The target is a peptidase M15C domain-containing protein from Nitrospira.

Target sequence: MADRDLNHLHPQVEAAARAAIAECEAAGMPVLVTCTYRSDQEQNELYAQGRTKPGRIVTNARAGESFHQYRLALDLYPLVNGKPDFSGTHPNWHKIAAIFIKHGFEWGYNWKRFREMPHFQMTGGHPLSYYQRGGQL

Starting binder: NEERLRMSPENREILSKRVLALFEEHKGKATFDEASDGAEDLFEAKGLLASYTKRQFQLALIDLYEKFEEQFAAEARAAQ

All structures and binding outcomes here are computed predictions, not assay measurements.

## Step 1: Q58E/E66D

Does the binder mutation pair Q58E/E66D help binding, hinder it, or neither?

Result: A predicted hindrance, so the starting design stays. Binder Q58 hydrogen-bonds to the backbone of target W107, and binder E66 touches target H94. The variant cannot be placed reliably. Glutamate lacks glutamine's hydrogen-bond donor, which may matter, but either mutation could be responsible.

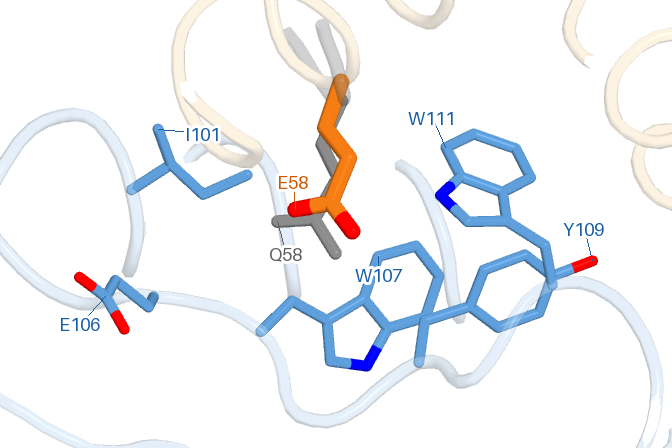
Q58E near target I101 and W107, with the old side chain gray, the new one orange and target residues blue. Dashes in these pictures mark polar contacts in a single prediction; the discussion ignores those that don't recur across predictions.

## Step 2: R55I

Is R55I a gain, a loss or a wash?

Result: A predicted loss. From helix 3, binder R55 hydrogen-bonds to the target backbone at I101 and F105. Isoleucine's branched hydrocarbon cannot make those bonds, and no dependable binding arrangement emerges.

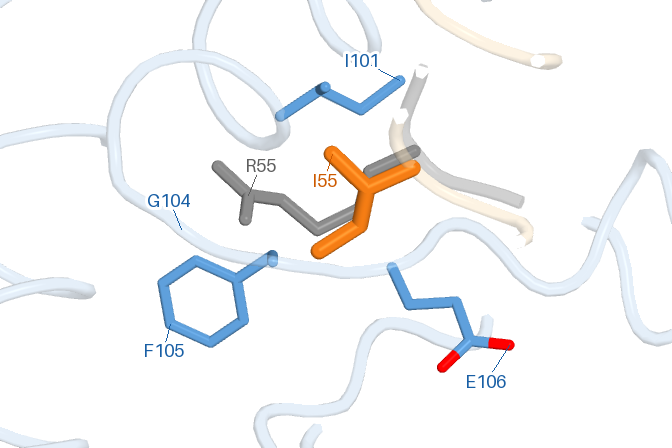
R55I beside target I101, G104, F105 and E106.

## Step 3: R55F/Q58K

Is R55F/Q58K a downgrade from the best design so far?

Result: Yes, a large predicted downgrade. Two binder side chains that hydrogen-bond to the target backbone are replaced at once. The variant's placement is uncertain, and the two effects cannot be separated.

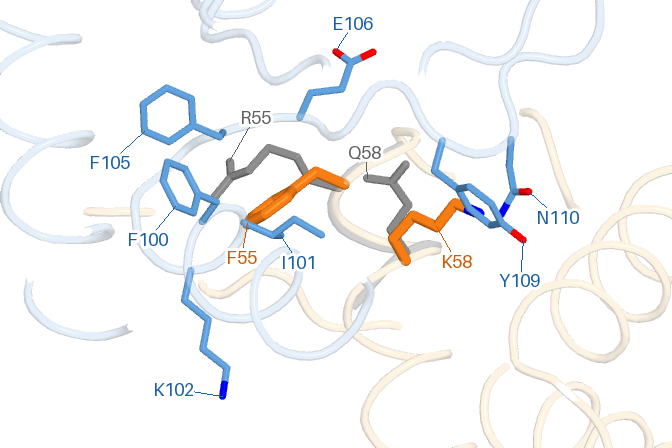
R55F/Q58K laid onto the earlier pose, near target I101, F105 and E106.

## Step 4: E66Y

What is the likely effect of E66Y?

Result: A large loss in predicted binding, with no convincing complex. Binder E66, on helix 3, rests against target H94. With target K95 next door, this spot may suit an acid better than a bulky, neutral ring.

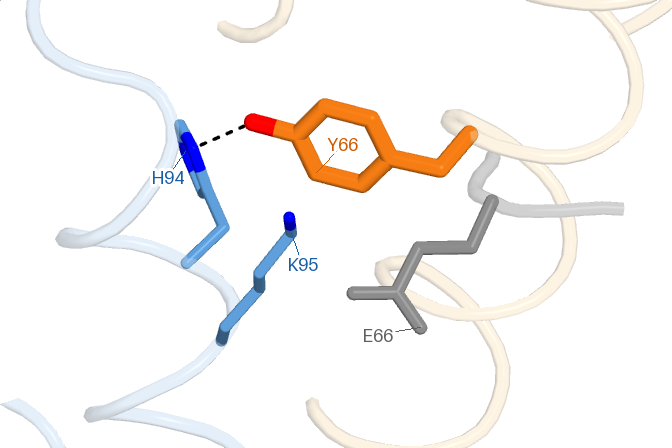
E66Y beside target H94 and K95.

## Step 5: Y52V

What does Y52V do to the interaction?

Result: It greatly tightens the modelled interaction and is carried forward. Binder Y52, in a loop, has no consistent target contact, whereas valine meets target W111. Binder E40 also reaches W111, while binder F32 and S36 gain contact with target F114, and hydrogen bonds to target Y109 and N110 disappear. The smaller side chain may let the binder settle better around the tryptophan.

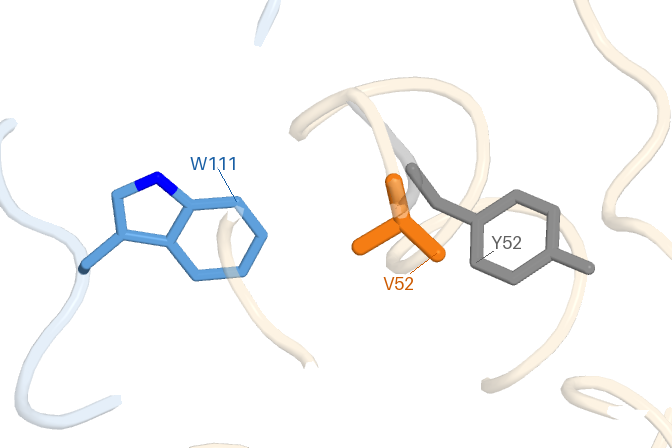
Y52V beside target W111.

## Step 6: Q58Y/Y65W

What is the verdict on Q58Y/Y65W: help, hindrance or neither?

Result: A major predicted hindrance, leaving no trustworthy placement. Binder Q58 lies against target I101 and W107, and binder Y65 against target H94. Both replacements are larger and may crowd this face of helix 3.

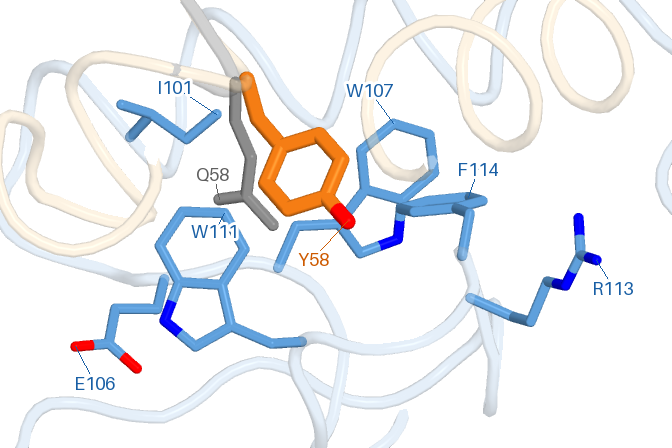
Q58Y laid onto the earlier pose, near target I101, W107 and W111.

## Step 7: D37Y/F57I

A quick check on D37Y/F57I: gain, loss or wash?

Result: A computed loss. In the best design so far, binder D37 forms a salt bridge with target R113, and binder F57 touches target W111. Neither replacement keeps a steady contact, and the binder shifts.

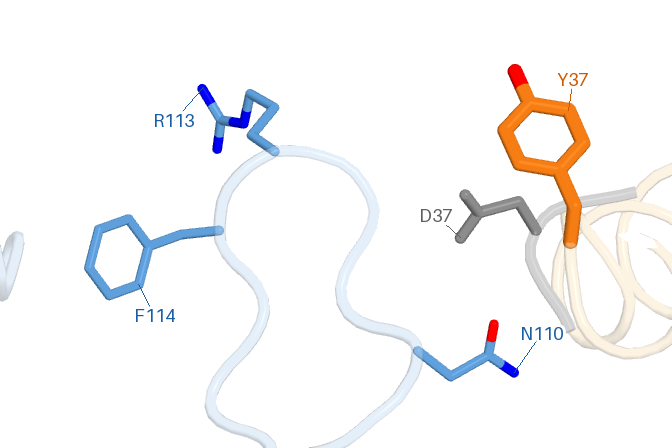
D37Y near target N110, R113 and F114.

## Step 8: R55K

Should R55K count as a downgrade?

Result: Yes, a predicted downgrade. Lysine still touches target I101 and E106, but loses G104, F105 and the hydrogen bond to the I101 backbone. Positive charge alone apparently cannot substitute for arginine.

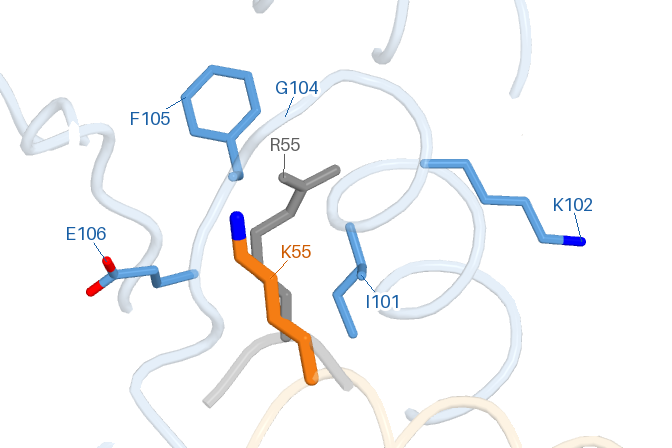
R55K beside target I101, G104, F105 and E106.

## Step 9: L59F

What is L59F likely to do?

Result: Predicted binding hardly changes, so leucine stays. Both side chains reach target A98 from helix 3, and the ring trades target K102 for I101. This position seems to tolerate different hydrophobic shapes.

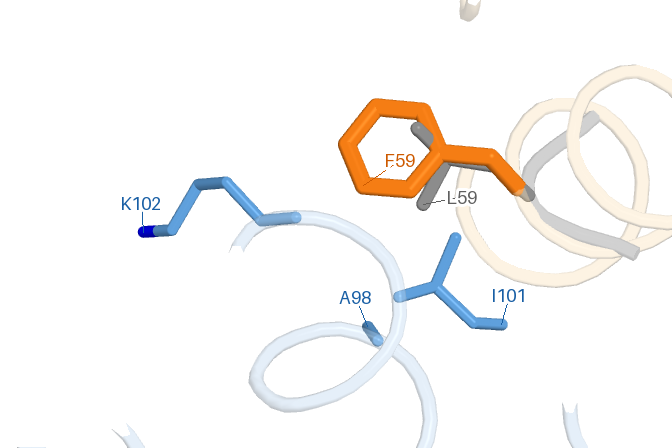
L59F against target A98, I101 and K102.

## Step 10: F32W

How does F32W affect the interaction?

Result: It sharply loosens the modelled interaction. On helix 2, tryptophan retains target H94 and W107 and exchanges F114 for Y109, while binder V52 loses target W111. The larger ring may fit poorly, though these contacts do not explain so large a drop.

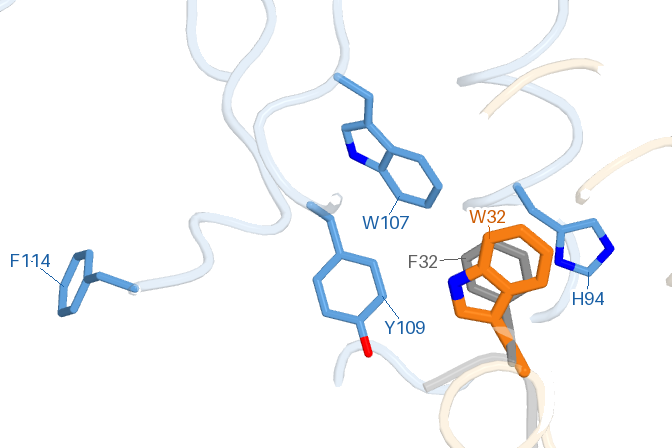
F32W among target H94, W107, Y109 and F114.

## Step 11: S36A

Is S36A a help, a hindrance or neither?

Result: A predicted help, and it joins Y52V in the best design so far. This helix 2 position moves from target F114 to Y109, whose ring may suit a methyl group. Binder D33 regains its hydrogen bond to Y109, and binder E40 forms a salt bridge with target R115. Binder V52 loses target W111, so that contact appears dispensable.

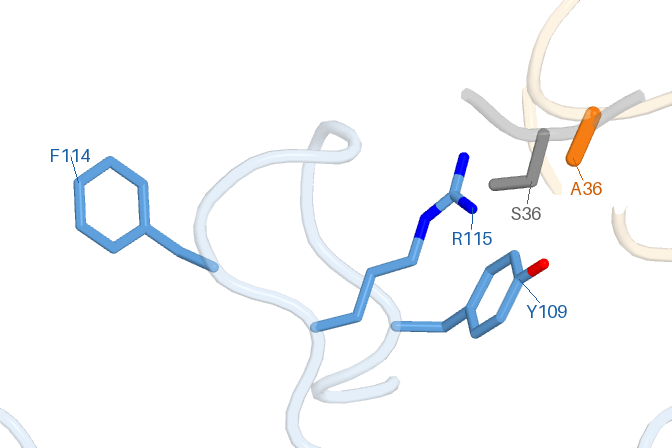
S36A near target Y109, F114 and R115.

## Step 12: I62Q

Does I62Q come out as a gain, a loss or a wash?

Result: A large predicted loss. Binder I62, on helix 3, nestles against target H94, A98 and W107. Glutamine only grazes H94, and binder E66 loses its hydrogen bond to that histidine. A polar amide seems ill suited to this largely nonpolar patch.

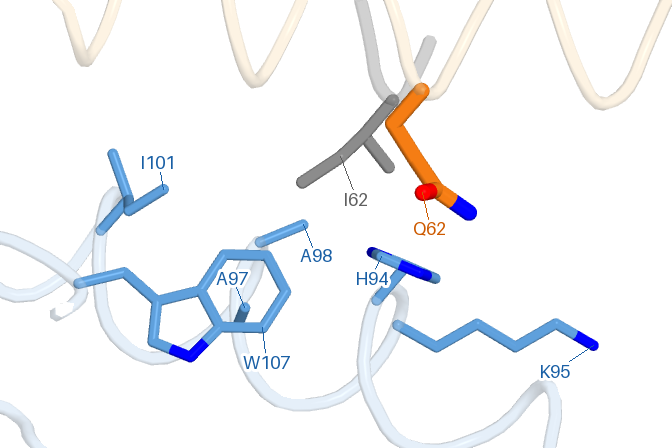
I62Q near target H94, A98 and W107.

## Step 13: I62F

Is I62F a downgrade?

Result: Yes, a steep predicted downgrade. Phenylalanine keeps isoleucine's partners and adds target A97 and I101, but binder L5, A36 and R55 lose target K102, Y109 and I101, respectively. The ring may prop the surfaces apart, so more local contact need not mean a better overall fit.

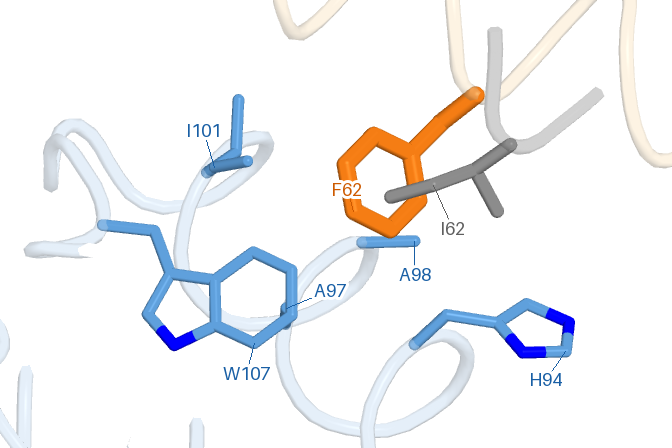
I62F among target H94, A97, A98, I101 and W107.

## Step 14: D37N/F57W

What effect should be expected from D37N/F57W?

Result: A large loss in computed binding. Binder N37 exchanges the aspartate's salt bridge to target R115 for hydrogen bonds to the target backbone at W111 and K112. Binder W57 loses its hold on W111, and binder F32 leaves target H94, W107 and Y109. Either mutation could drive this rearrangement.

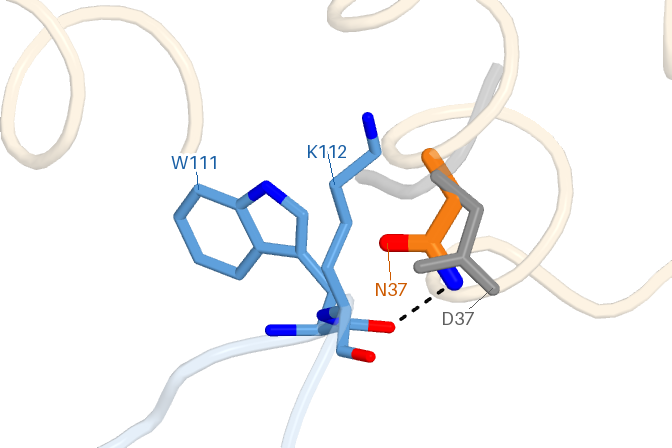
D37N near target W111 and K112, with the old binder laid onto the new pose.

## Step 15: A36S/R55S

What does A36S/R55S do to the interaction?

Result: It tightens the predicted interaction, and both mutations are kept. Restored binder S36 touches target Y109 and hydrogen-bonds to N110. Binder S55 gives up arginine's backbone bonds and only brushes the target, while binder Q58 gains target I101.

This design differs from that of step 5 only by R55S and outranks it, so serine helps in that background. Perhaps a small residue lets helix 3 settle, whereas a larger one needs hydrogen bonds to offset its bulk.

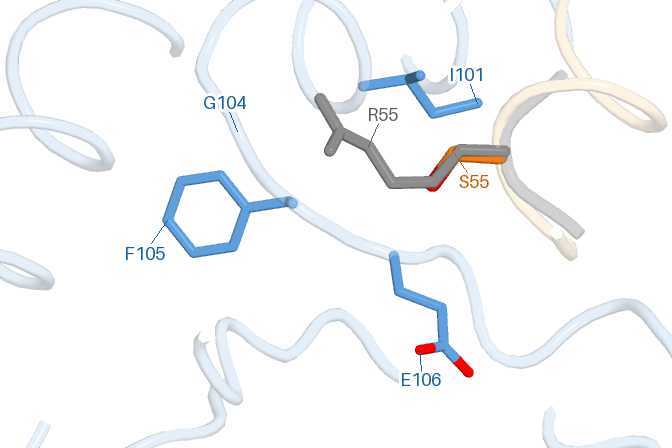
R55S near target I101, F105 and E106.

## Step 16: D33I

Does D33I help, hinder or do neither?

Result: It hinders predicted binding. Binder D33, on helix 2, hydrogen-bonds to target Y109, whereas isoleucine merely skims target G88 and Y109. Binder S36 picks up a hydrogen bond to that tyrosine, apparently without making up the difference.

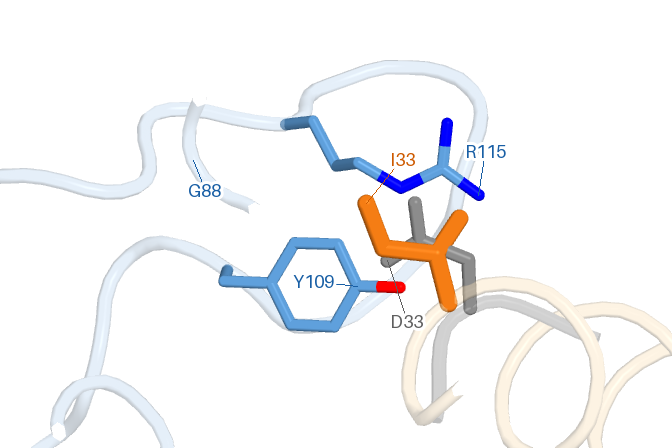
D33I near target G88, Y109 and R115.

## Step 17: D33Y/L49V

Gain, loss or wash for D33Y/L49V?

Result: A heavy predicted loss. Binder Y33 touches target G88, Y109 and M117, but hydrogen-bonds to the G88 backbone instead of Y109. In the binder loop, V49 still meets target W111. Losing the Y109 bond may hurt, as step 16 suggests, but the shorter valine could contribute.

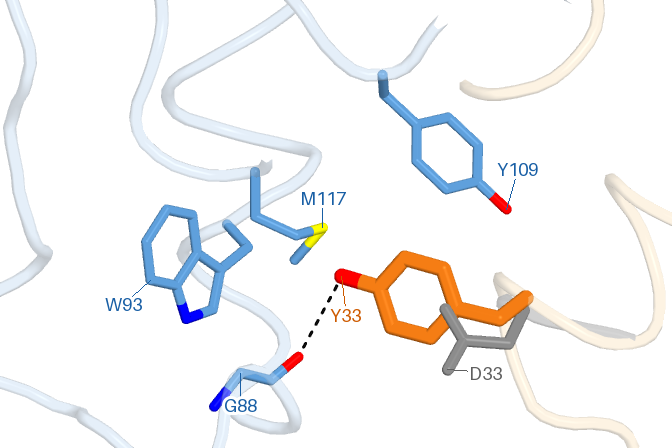
D33Y among target G88, W93, Y109 and M117.

## Step 18: K54P/S55T

Should K54P/S55T be considered a downgrade?

Result: No, it is essentially a lateral move in the prediction, and it is not adopted. Proline keeps contact with target N110 and W111 but loses lysine's salt bridge to E106 and hydrogen bond to the N110 backbone. Threonine, like serine, hardly reaches the target. New contacts may compensate, including a hydrogen bond from binder R4 to the backbone of target I101.

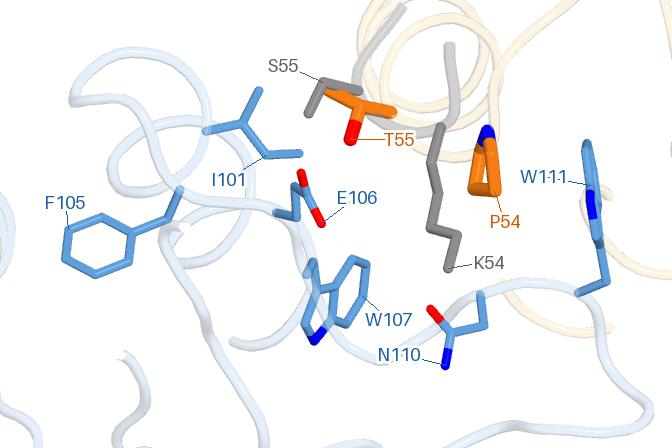
K54P/S55T near target I101, E106, N110 and W111.

## Step 19: K54E/F57L

What is the likely effect of K54E/F57L?

Result: A large predicted loss. Both helix 3 positions keep target W111 but lose N110, and the salt bridge to target E106 disappears. The new glutamate may repel E106, though the loss of the aromatic ring could matter too.

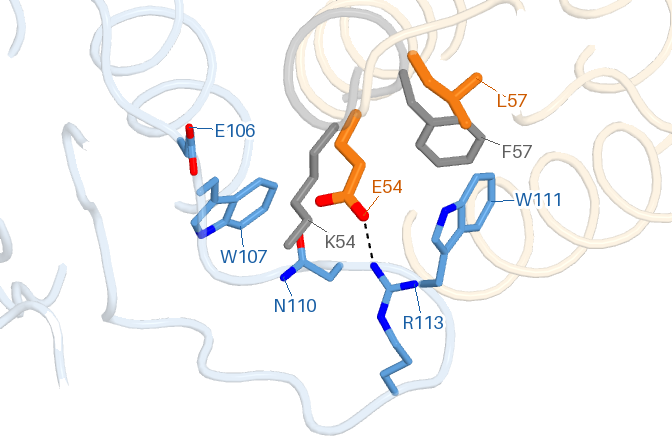
K54E/F57L near target E106, N110 and W111.

## What the target wants from a binder

The best design overall is Y52V/R55S, with position 36 back to serine. Its modelled interface is confident, and it is predicted to bind far better than the start.

Final binder: NEERLRMSPENREILSKRVLALFEEHKGKATFDEASDGAEDLFEAKGLLASVTKSQFQLALIDLYEKFEEQFAAEARAAQ

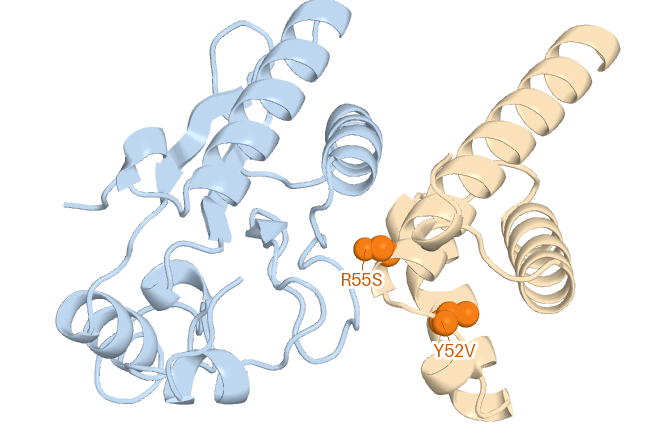
The final complex, with the target pale blue, the binder pale orange and the Y52V and R55S side chains as orange spheres.

The predictions favor closely sized hydrophobic side chains around target H94, A98 and W107: phenylalanine at binder position 32 and isoleucine at 62. Enlarging either, or making 62 polar, costs heavily, while 59 accepts leucine or phenylalanine. Valine is strongly preferred to tyrosine at loop position 52. Small, polar serine is favored at 55, where isoleucine and lysine fare worse than arginine.

Around this core, the predictions favor binder D33 hydrogen-bonding to target Y109, a small residue at binder position 36, and glutamate over tyrosine at 66, beside target H94 and K95. They also support keeping binder Q58 bonded to the backbone of target W107, binder F57 against target W111, and binder D37 near the target's basic residues, while avoiding an acid at binder position 54. These last preferences are less certain, because those positions change only alongside another mutation.